User: What is the target, and where does the binder sit on it?

Model: The target is a zinc finger CGNR domain-containing protein from Micromonosporaceae, possibly just one domain of it. The site is an arginine-rich helical stretch plus neighbouring loops, a strand and an acidic patch. All structures and binding effects here are computed, not measured.

User: These are the sequences.

Target: MADVPAPLEFVESFLNSVDVEGGRDDLRDLPTFRRWLSDHHRPAPADEADLDLARRLRTELRAETATHHGPPAQAESRDRDALDALAVRLPLAVRFTPDGAAVASPTGTGVPAVLGEVLAAVLLAAHDGSWRRMKICPADDCRWVYYDASRNSSRRWCSMRVCGNRNKTRSYRQRTAPA

Starting minibinder: NKTFERHLRMAVRYFEENLPDMPKEEQEILQKAIDLMLKIKKEYPGEEGEKIIEEIQDKSDELVFNFLRRKAQ

Here is the predicted structure of the unmutated complex.
Amino acid sequence: MADVPAPLEFVESFLNSVDVEGGRDDLRDLPTFRRWLSDHHRPAPADEADLDLARRLRTELRAETATHHGPPAQAESRDRDALDALAVRLPLAVRFTPDGAAVASPTGTGVPAVLGEVLAAVLLAAHDGSWRRMKICPADDCRWVYYDASRNSSRRWCSMRVCGNRNKTRSYRQRTAPA
Amino acid sequence: NKTFERHLRMAVRYFEENLPDMPKEEQEILQKAIDLMLKIKKEYPGEEGEKIIEEIQDKSDELVFNFLRRKAQ
């Protein structure tokens, strides 16, 4: 059972298109990126500029999820000019669904539309507070993006069982190692 | 998605990192636990198999933790 709200499922997949622990990057080249798009039911033509745009957006959004640890007033001020510049290149428009809902939708086609879908989901999730629950694991050898479903948004690790325990036992090993 | 599979891979790698430092009897216990978790993952995919794997993982974590506590004393 996935903990991630349905609107954020594709966002999670996009942000986890890199796996630091496993040494994989689904955005490492065009053939792999096209396969990733197809595997996520968003086949699109893609060129080098599309790939570069996807990489940059992924980097900026992962950096945002790092700011989601701790209180919102934390002094971790980030320069967001690059993220804003990417957002300008991925414009959204309001669409009205047949049942009368208003949604933010991408305005382009191809890869820009797929990336616009990511931003639209982030915008929606920011409105109801769920975007701030998307967090990146602070373990340097992990960096997996996860959804913190805990009551107080206090979950630190992508898995306490894995990364929490690894961090705890590595602290023991470091304390017993020669200086 | 692939989150459980990734976490199991990480857990196994972590246990394997600790094996060489442990007493031989505990190494054998931990290795058998690793082998069992991987077998269950392959043969019983789904929530029930994952729950059993997590129970075995919790006991394996206790084994490693208790070893590290003894070593620190």

Each step mutates the incumbent, the best binder so far. What does Thr3Val do?

Model: Predicted binding is unchanged. Thr3, in the binder's first helix, only grazes target Glu12 and Trp144, and valine only grazes Trp144, so little seems to be at stake.

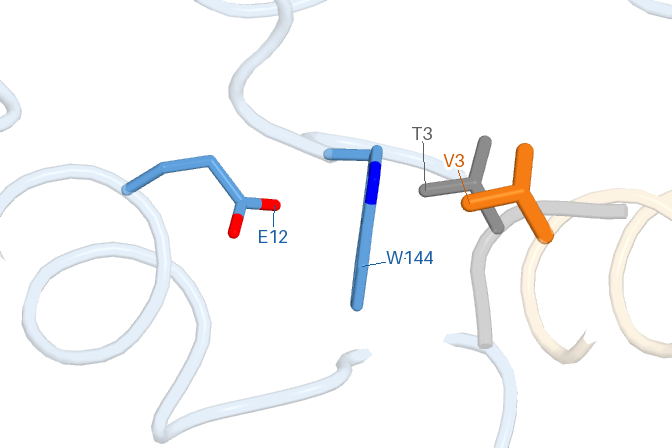
Thr3Val near target Glu12 and Trp144, with the old side chain gray, the new one orange and target residues blue. Each close-up shows one of several predicted models, with close polar atoms joined by dashes; some don't hold up in repeat predictions, and the text doesn't count them.

User: And Arg6Phe/Asp61Glu?

Model: The pair ranks lower. In the first helix, Arg6 packs against target Asp19 and Trp144, forms a salt bridge with Asp19 and hydrogen-bonds to the Cys142 backbone. In the third, Asp61 hydrogen-bonds to target Asn165. Phenylalanine cannot make arginine's polar bonds, but the mutant's placement is uncertain and neither mutation can be blamed alone.

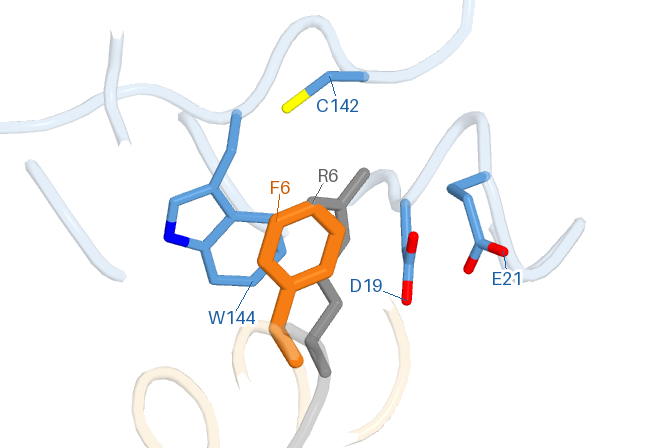
Arg6Phe with target Asp19, Glu21, Cys142 and Trp144.

User: What about Arg9Gln/Glu17Pro?

Model: Predicted affinity decreases sharply. Both original first-helix residues form salt bridges, Arg9 with target Asp19 and Glu21, and Glu17 with target Arg170. The mutant has no reliable modelled position. Losing both charges could explain this, as could proline disrupting the helix.

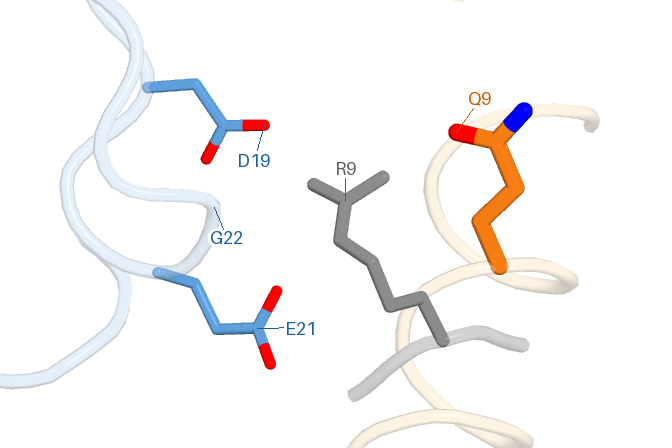
Arg9Gln with target Asp19, Glu21 and Gly22.

User: How does Asn18Ala/Glu47Gln fare?

Model: It ranks about level with the incumbent. Alanine gives up Asn18's hydrogen bond to target Arg173, while position 47, in the third helix, has no lasting contact either way. Binder Tyr14 shifts its packing from target Thr169 to Arg173, and binder Phe65 and Lys71 gain contacts, so the bond may be dispensable or compensated.

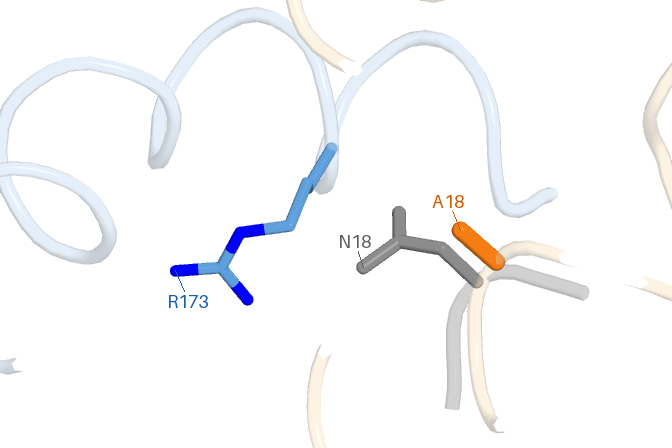
Asn18Ala with target Arg173.

User: Does Lys71His matter?

Model: It makes no real predicted difference. Lys71, late in the third helix, merely brushes target Thr176, and histidine finds no consistent partner. The position looks peripheral.

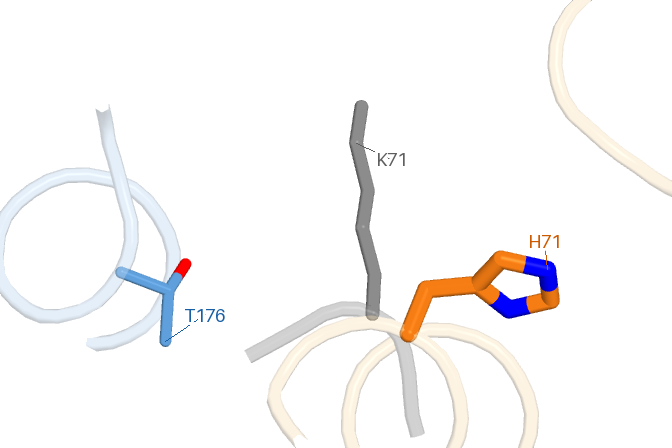
Lys71His with target Thr176.

User: What happens with Gln57Asn?

Model: It scores below the incumbent. Gln57, in the third helix, lies against target Arg161. Asparagine keeps the amide but is one carbon shorter and less suited to helices. Either difference might matter, though the mutant's placement is too uncertain to tell.

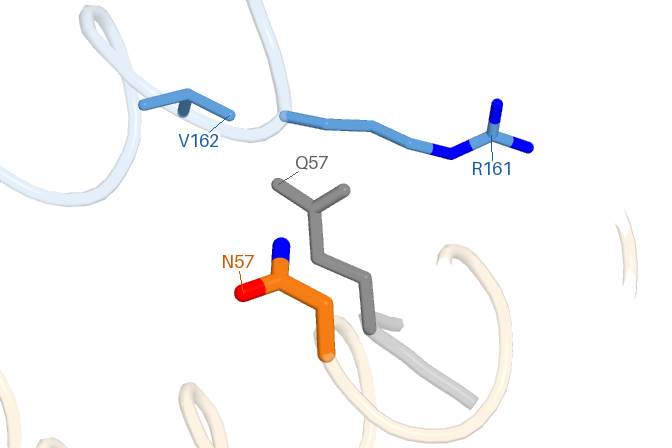
Gln57Asn with target Arg161 and Val162.

User: And Tyr14Met?

Model: Predicted affinity holds steady. Tyr14, in the first helix, packs against target Arg166 and Thr169 and hydrogen-bonds to the latter. Methionine keeps the packing without the bond, while binder Phe65 and Lys71 add contacts. This suggests the hydroxyl is not essential.

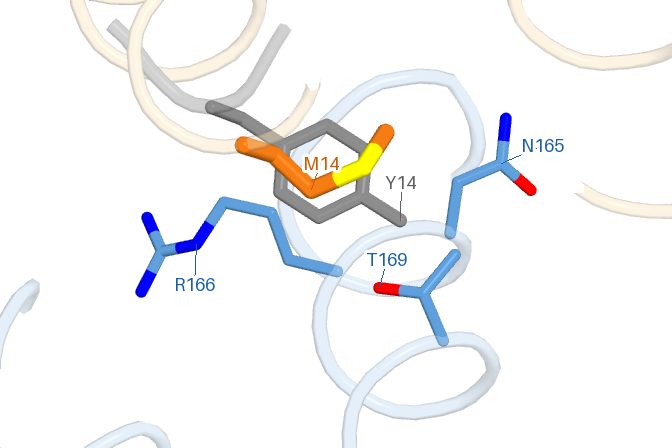
Tyr14Met with target Asn165, Arg166 and Thr169.

User: What does Glu54Leu do?

Model: It ranks about the same, so the starting design remains the incumbent. Glu54, in the third helix, both packs and forms a salt bridge with target Arg161, whereas leucine only packs. Binder Asp58 also pairs with that arginine in the incumbent, which may make Glu54's charge expendable.

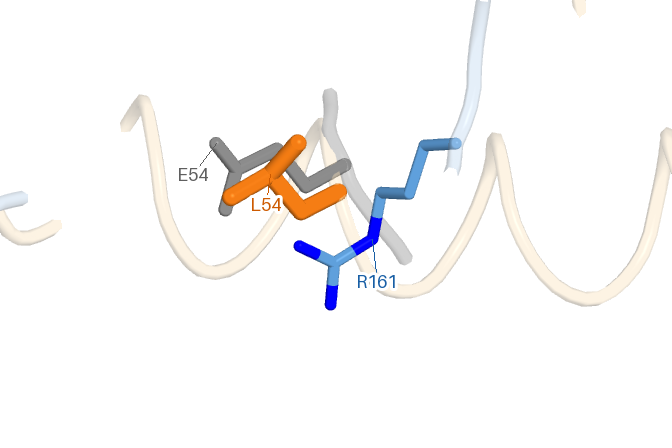
Glu54Leu with target Arg161.

User: How about Asp61Phe?

Model: Predicted affinity increases greatly, and this becomes the incumbent. Aspartate offers a hydrogen bond to target Asn165, while phenylalanine packs against Val162, Asn165 and Arg166. The ring probably covers nonpolar surface that a small charged group serves poorly, including the arginine's carbon stem. Nearby, binder Ala11 replaces Met10 against target Val162, and binder Phe65 reaches target Thr169.

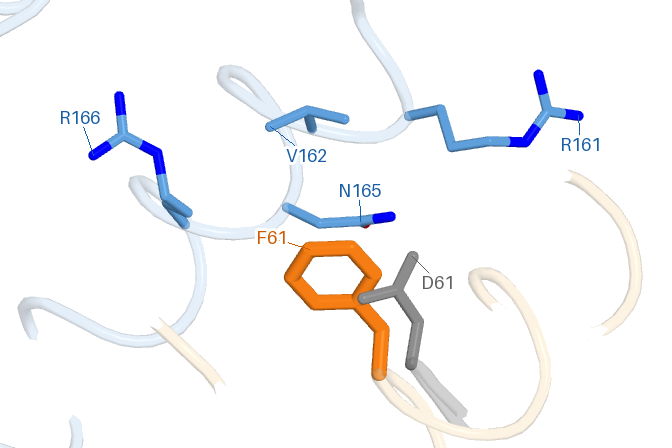
Asp61Phe with target Arg161, Val162, Asn165 and Arg166.

User: What comes of Ala11Ser/Phe65Trp?

Model: The pair scores above the incumbent, and both mutations carry forward. In the first helix, serine touches target Val162 just as alanine does. In the third, Phe65 packs against target Asn165, Lys168 and Thr169, while tryptophan covers Lys168, Thr169 and Tyr172. The larger ring's reach toward the tyrosine is a plausible reason, but neither mutation is tested alone.

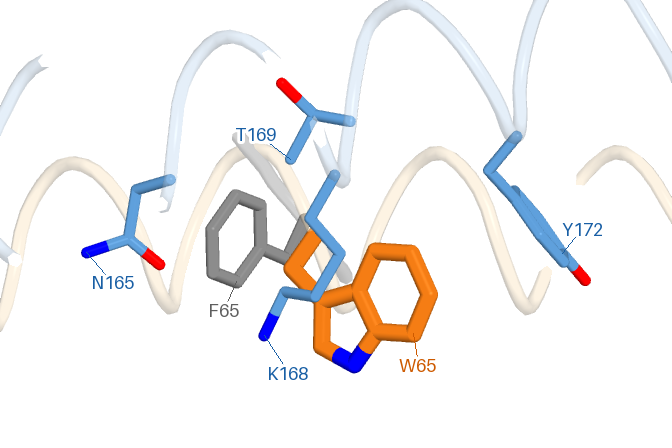
Phe65Trp with target Asn165, Lys168, Thr169 and Tyr172.

User: And Phe61Leu?

Model: It is expected to hurt. Leucine packs against target Arg161 and Asn165 but loses the ring's contacts with Val162 and Arg166. Binder Ser11 and Asp58 also lose packing, and new contacts, including a hydrogen bond from binder Trp65 to target Asn165, apparently fail to compensate. Being hydrophobic seems insufficient here without phenylalanine's size or flat shape.

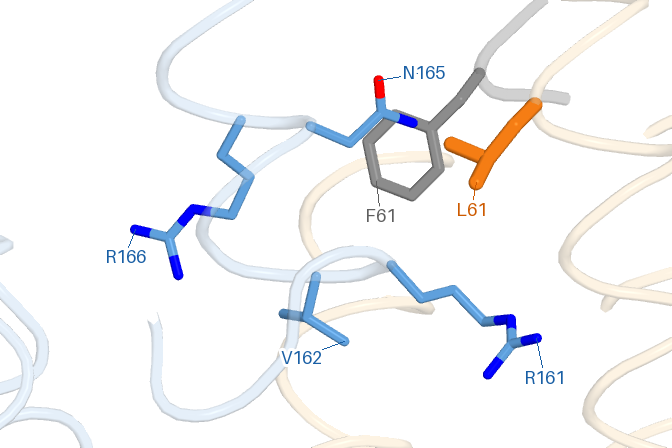
Phe61Leu with target Arg161, Val162, Asn165 and Arg166.

User: What about Arg69Tyr?

Model: The ranking hardly moves. Arg69, near the end of the third helix, rests against target Tyr172, while the new tyrosine only skims it. That contact probably contributes little.

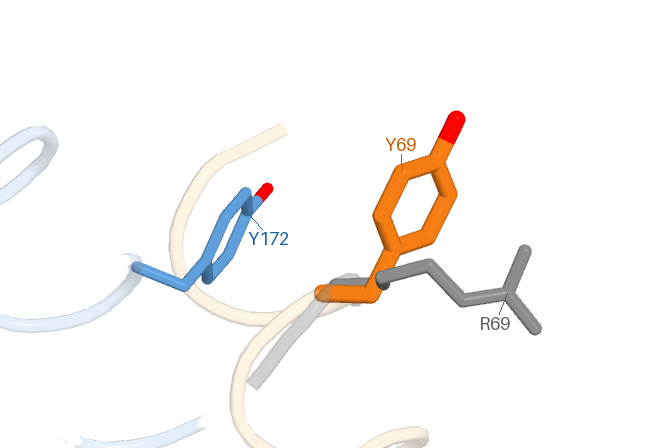
Arg69Tyr with target Tyr172.

User: How does Arg13Asn compare?

Model: Predicted binding is reduced. Arg13, in the first helix, forms a salt bridge with target Glu21, which the short, neutral asparagine scarcely reaches. Binder Met10 regains contact with target Val162, but the lost charge pair likely matters more.

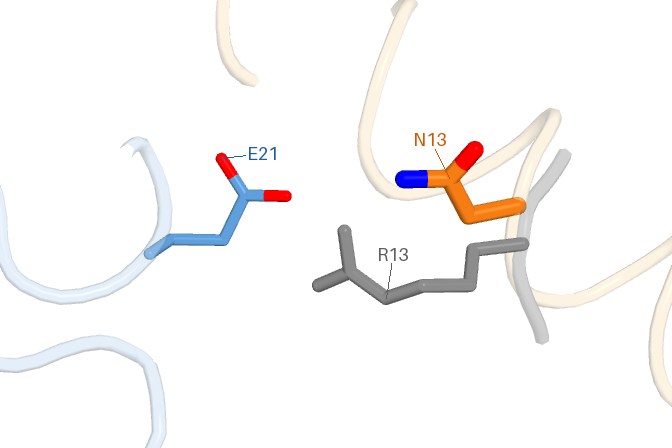
Arg13Asn with target Glu21.

User: And Arg9His/Tyr14Trp?

Model: This ranks far lower. Histidine loses Arg9's salt bridges with target Asp19 and Glu21, keeping only a faint touch on Glu21. Tryptophan still packs against target Arg166 but loses the hydrogen bond to Thr169. Since methionine is tolerated without that bond, suspicion falls on losing Arg9, although tryptophan's bulk could also contribute.

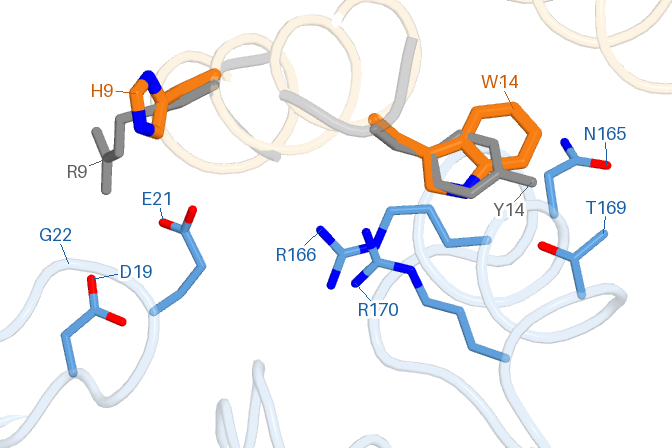
Arg9His/Tyr14Trp with target Asp19, Glu21, Gly22, Asn165, Arg166, Thr169 and Arg170.

User: What does Arg6Tyr/Arg69Trp do?

Model: Predicted binding is essentially unchanged, so the incumbent stays. Tyrosine loses the salt bridge with target Asp19 but keeps the hydrogen bond to the Cys142 backbone, and packs against Asp19, Glu21, Cys142 and Trp144. Tryptophan, like Arg69, lies against target Tyr172. Position 6 may therefore manage without a charge if packing and the hydrogen bond remain, though the paired mutations could offset each other.

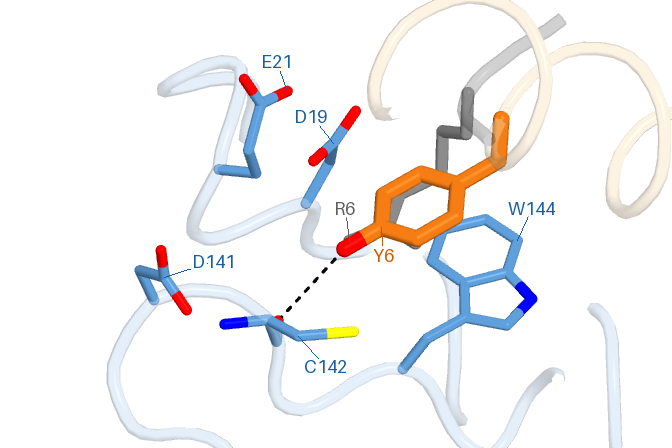
Arg6Tyr with target Asp19, Glu21, Asp141, Cys142 and Trp144.

User: And Leu68Tyr?

Model: It ranks higher and becomes the incumbent. At this third-helix position, both leucine and tyrosine pack against target Thr169, Tyr172 and Arg173, so the contacts alone do not explain the gain. A broad ring may simply fit better beside a tyrosine and an arginine.

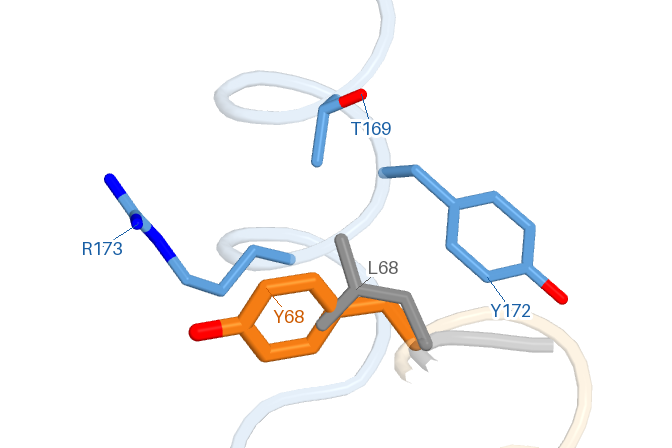
Leu68Tyr with target Thr169, Tyr172 and Arg173.

User: Which design is best overall?

Model: The one carrying Ala11Ser/Asp61Phe/Phe65Trp/Leu68Tyr. It ranks far above the start, and its interface is predicted with confidence.

Final minibinder: NKTFERHLRMSVRYFEENLPDMPKEEQEILQKAIDLMLKIKKEYPGEEGEKIIEEIQDKSFELVWNFYRRKAQ

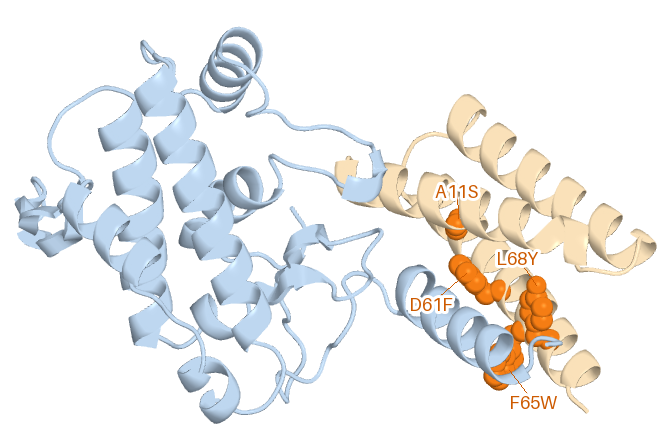
The final complex, with the target pale blue, the binder pale orange and side chains that differ from the start as orange spheres.

User: What does this target want from a binder?

Model: The predictions favor aromatic side chains along the binder's third helix, facing the target's helical stretch from Val162 to Arg173. Phe61 has the clearest support, outranking both aspartate and leucine. Tyr68 outranks leucine, and Trp65 is favored together with Ser11. Beside them, the binder's Glu54, Gln57 and Asp58 surround target Arg161, with glutamine preferred to asparagine at 57 and the charge at 54 apparently optional.

On the first helix, the predictions favor long, positive side chains facing target Asp19 and Glu21: Arg13, and probably Arg9, which is only changed in pairs. Position 6 appears to accept arginine or tyrosine, both hydrogen-bonding to the target's Cys142 backbone, and position 14 accepts tyrosine or methionine for packing. The substitutions tried at binder positions 3, 18, 47, 69 and 71 show little effect.

The predictions argue against shrinking Phe61, shortening Gln57 or removing the arginines at 9 and 13. Proline in place of Glu17, which pairs with target Arg170, is also best avoided, though that rests on one paired step and general helix chemistry.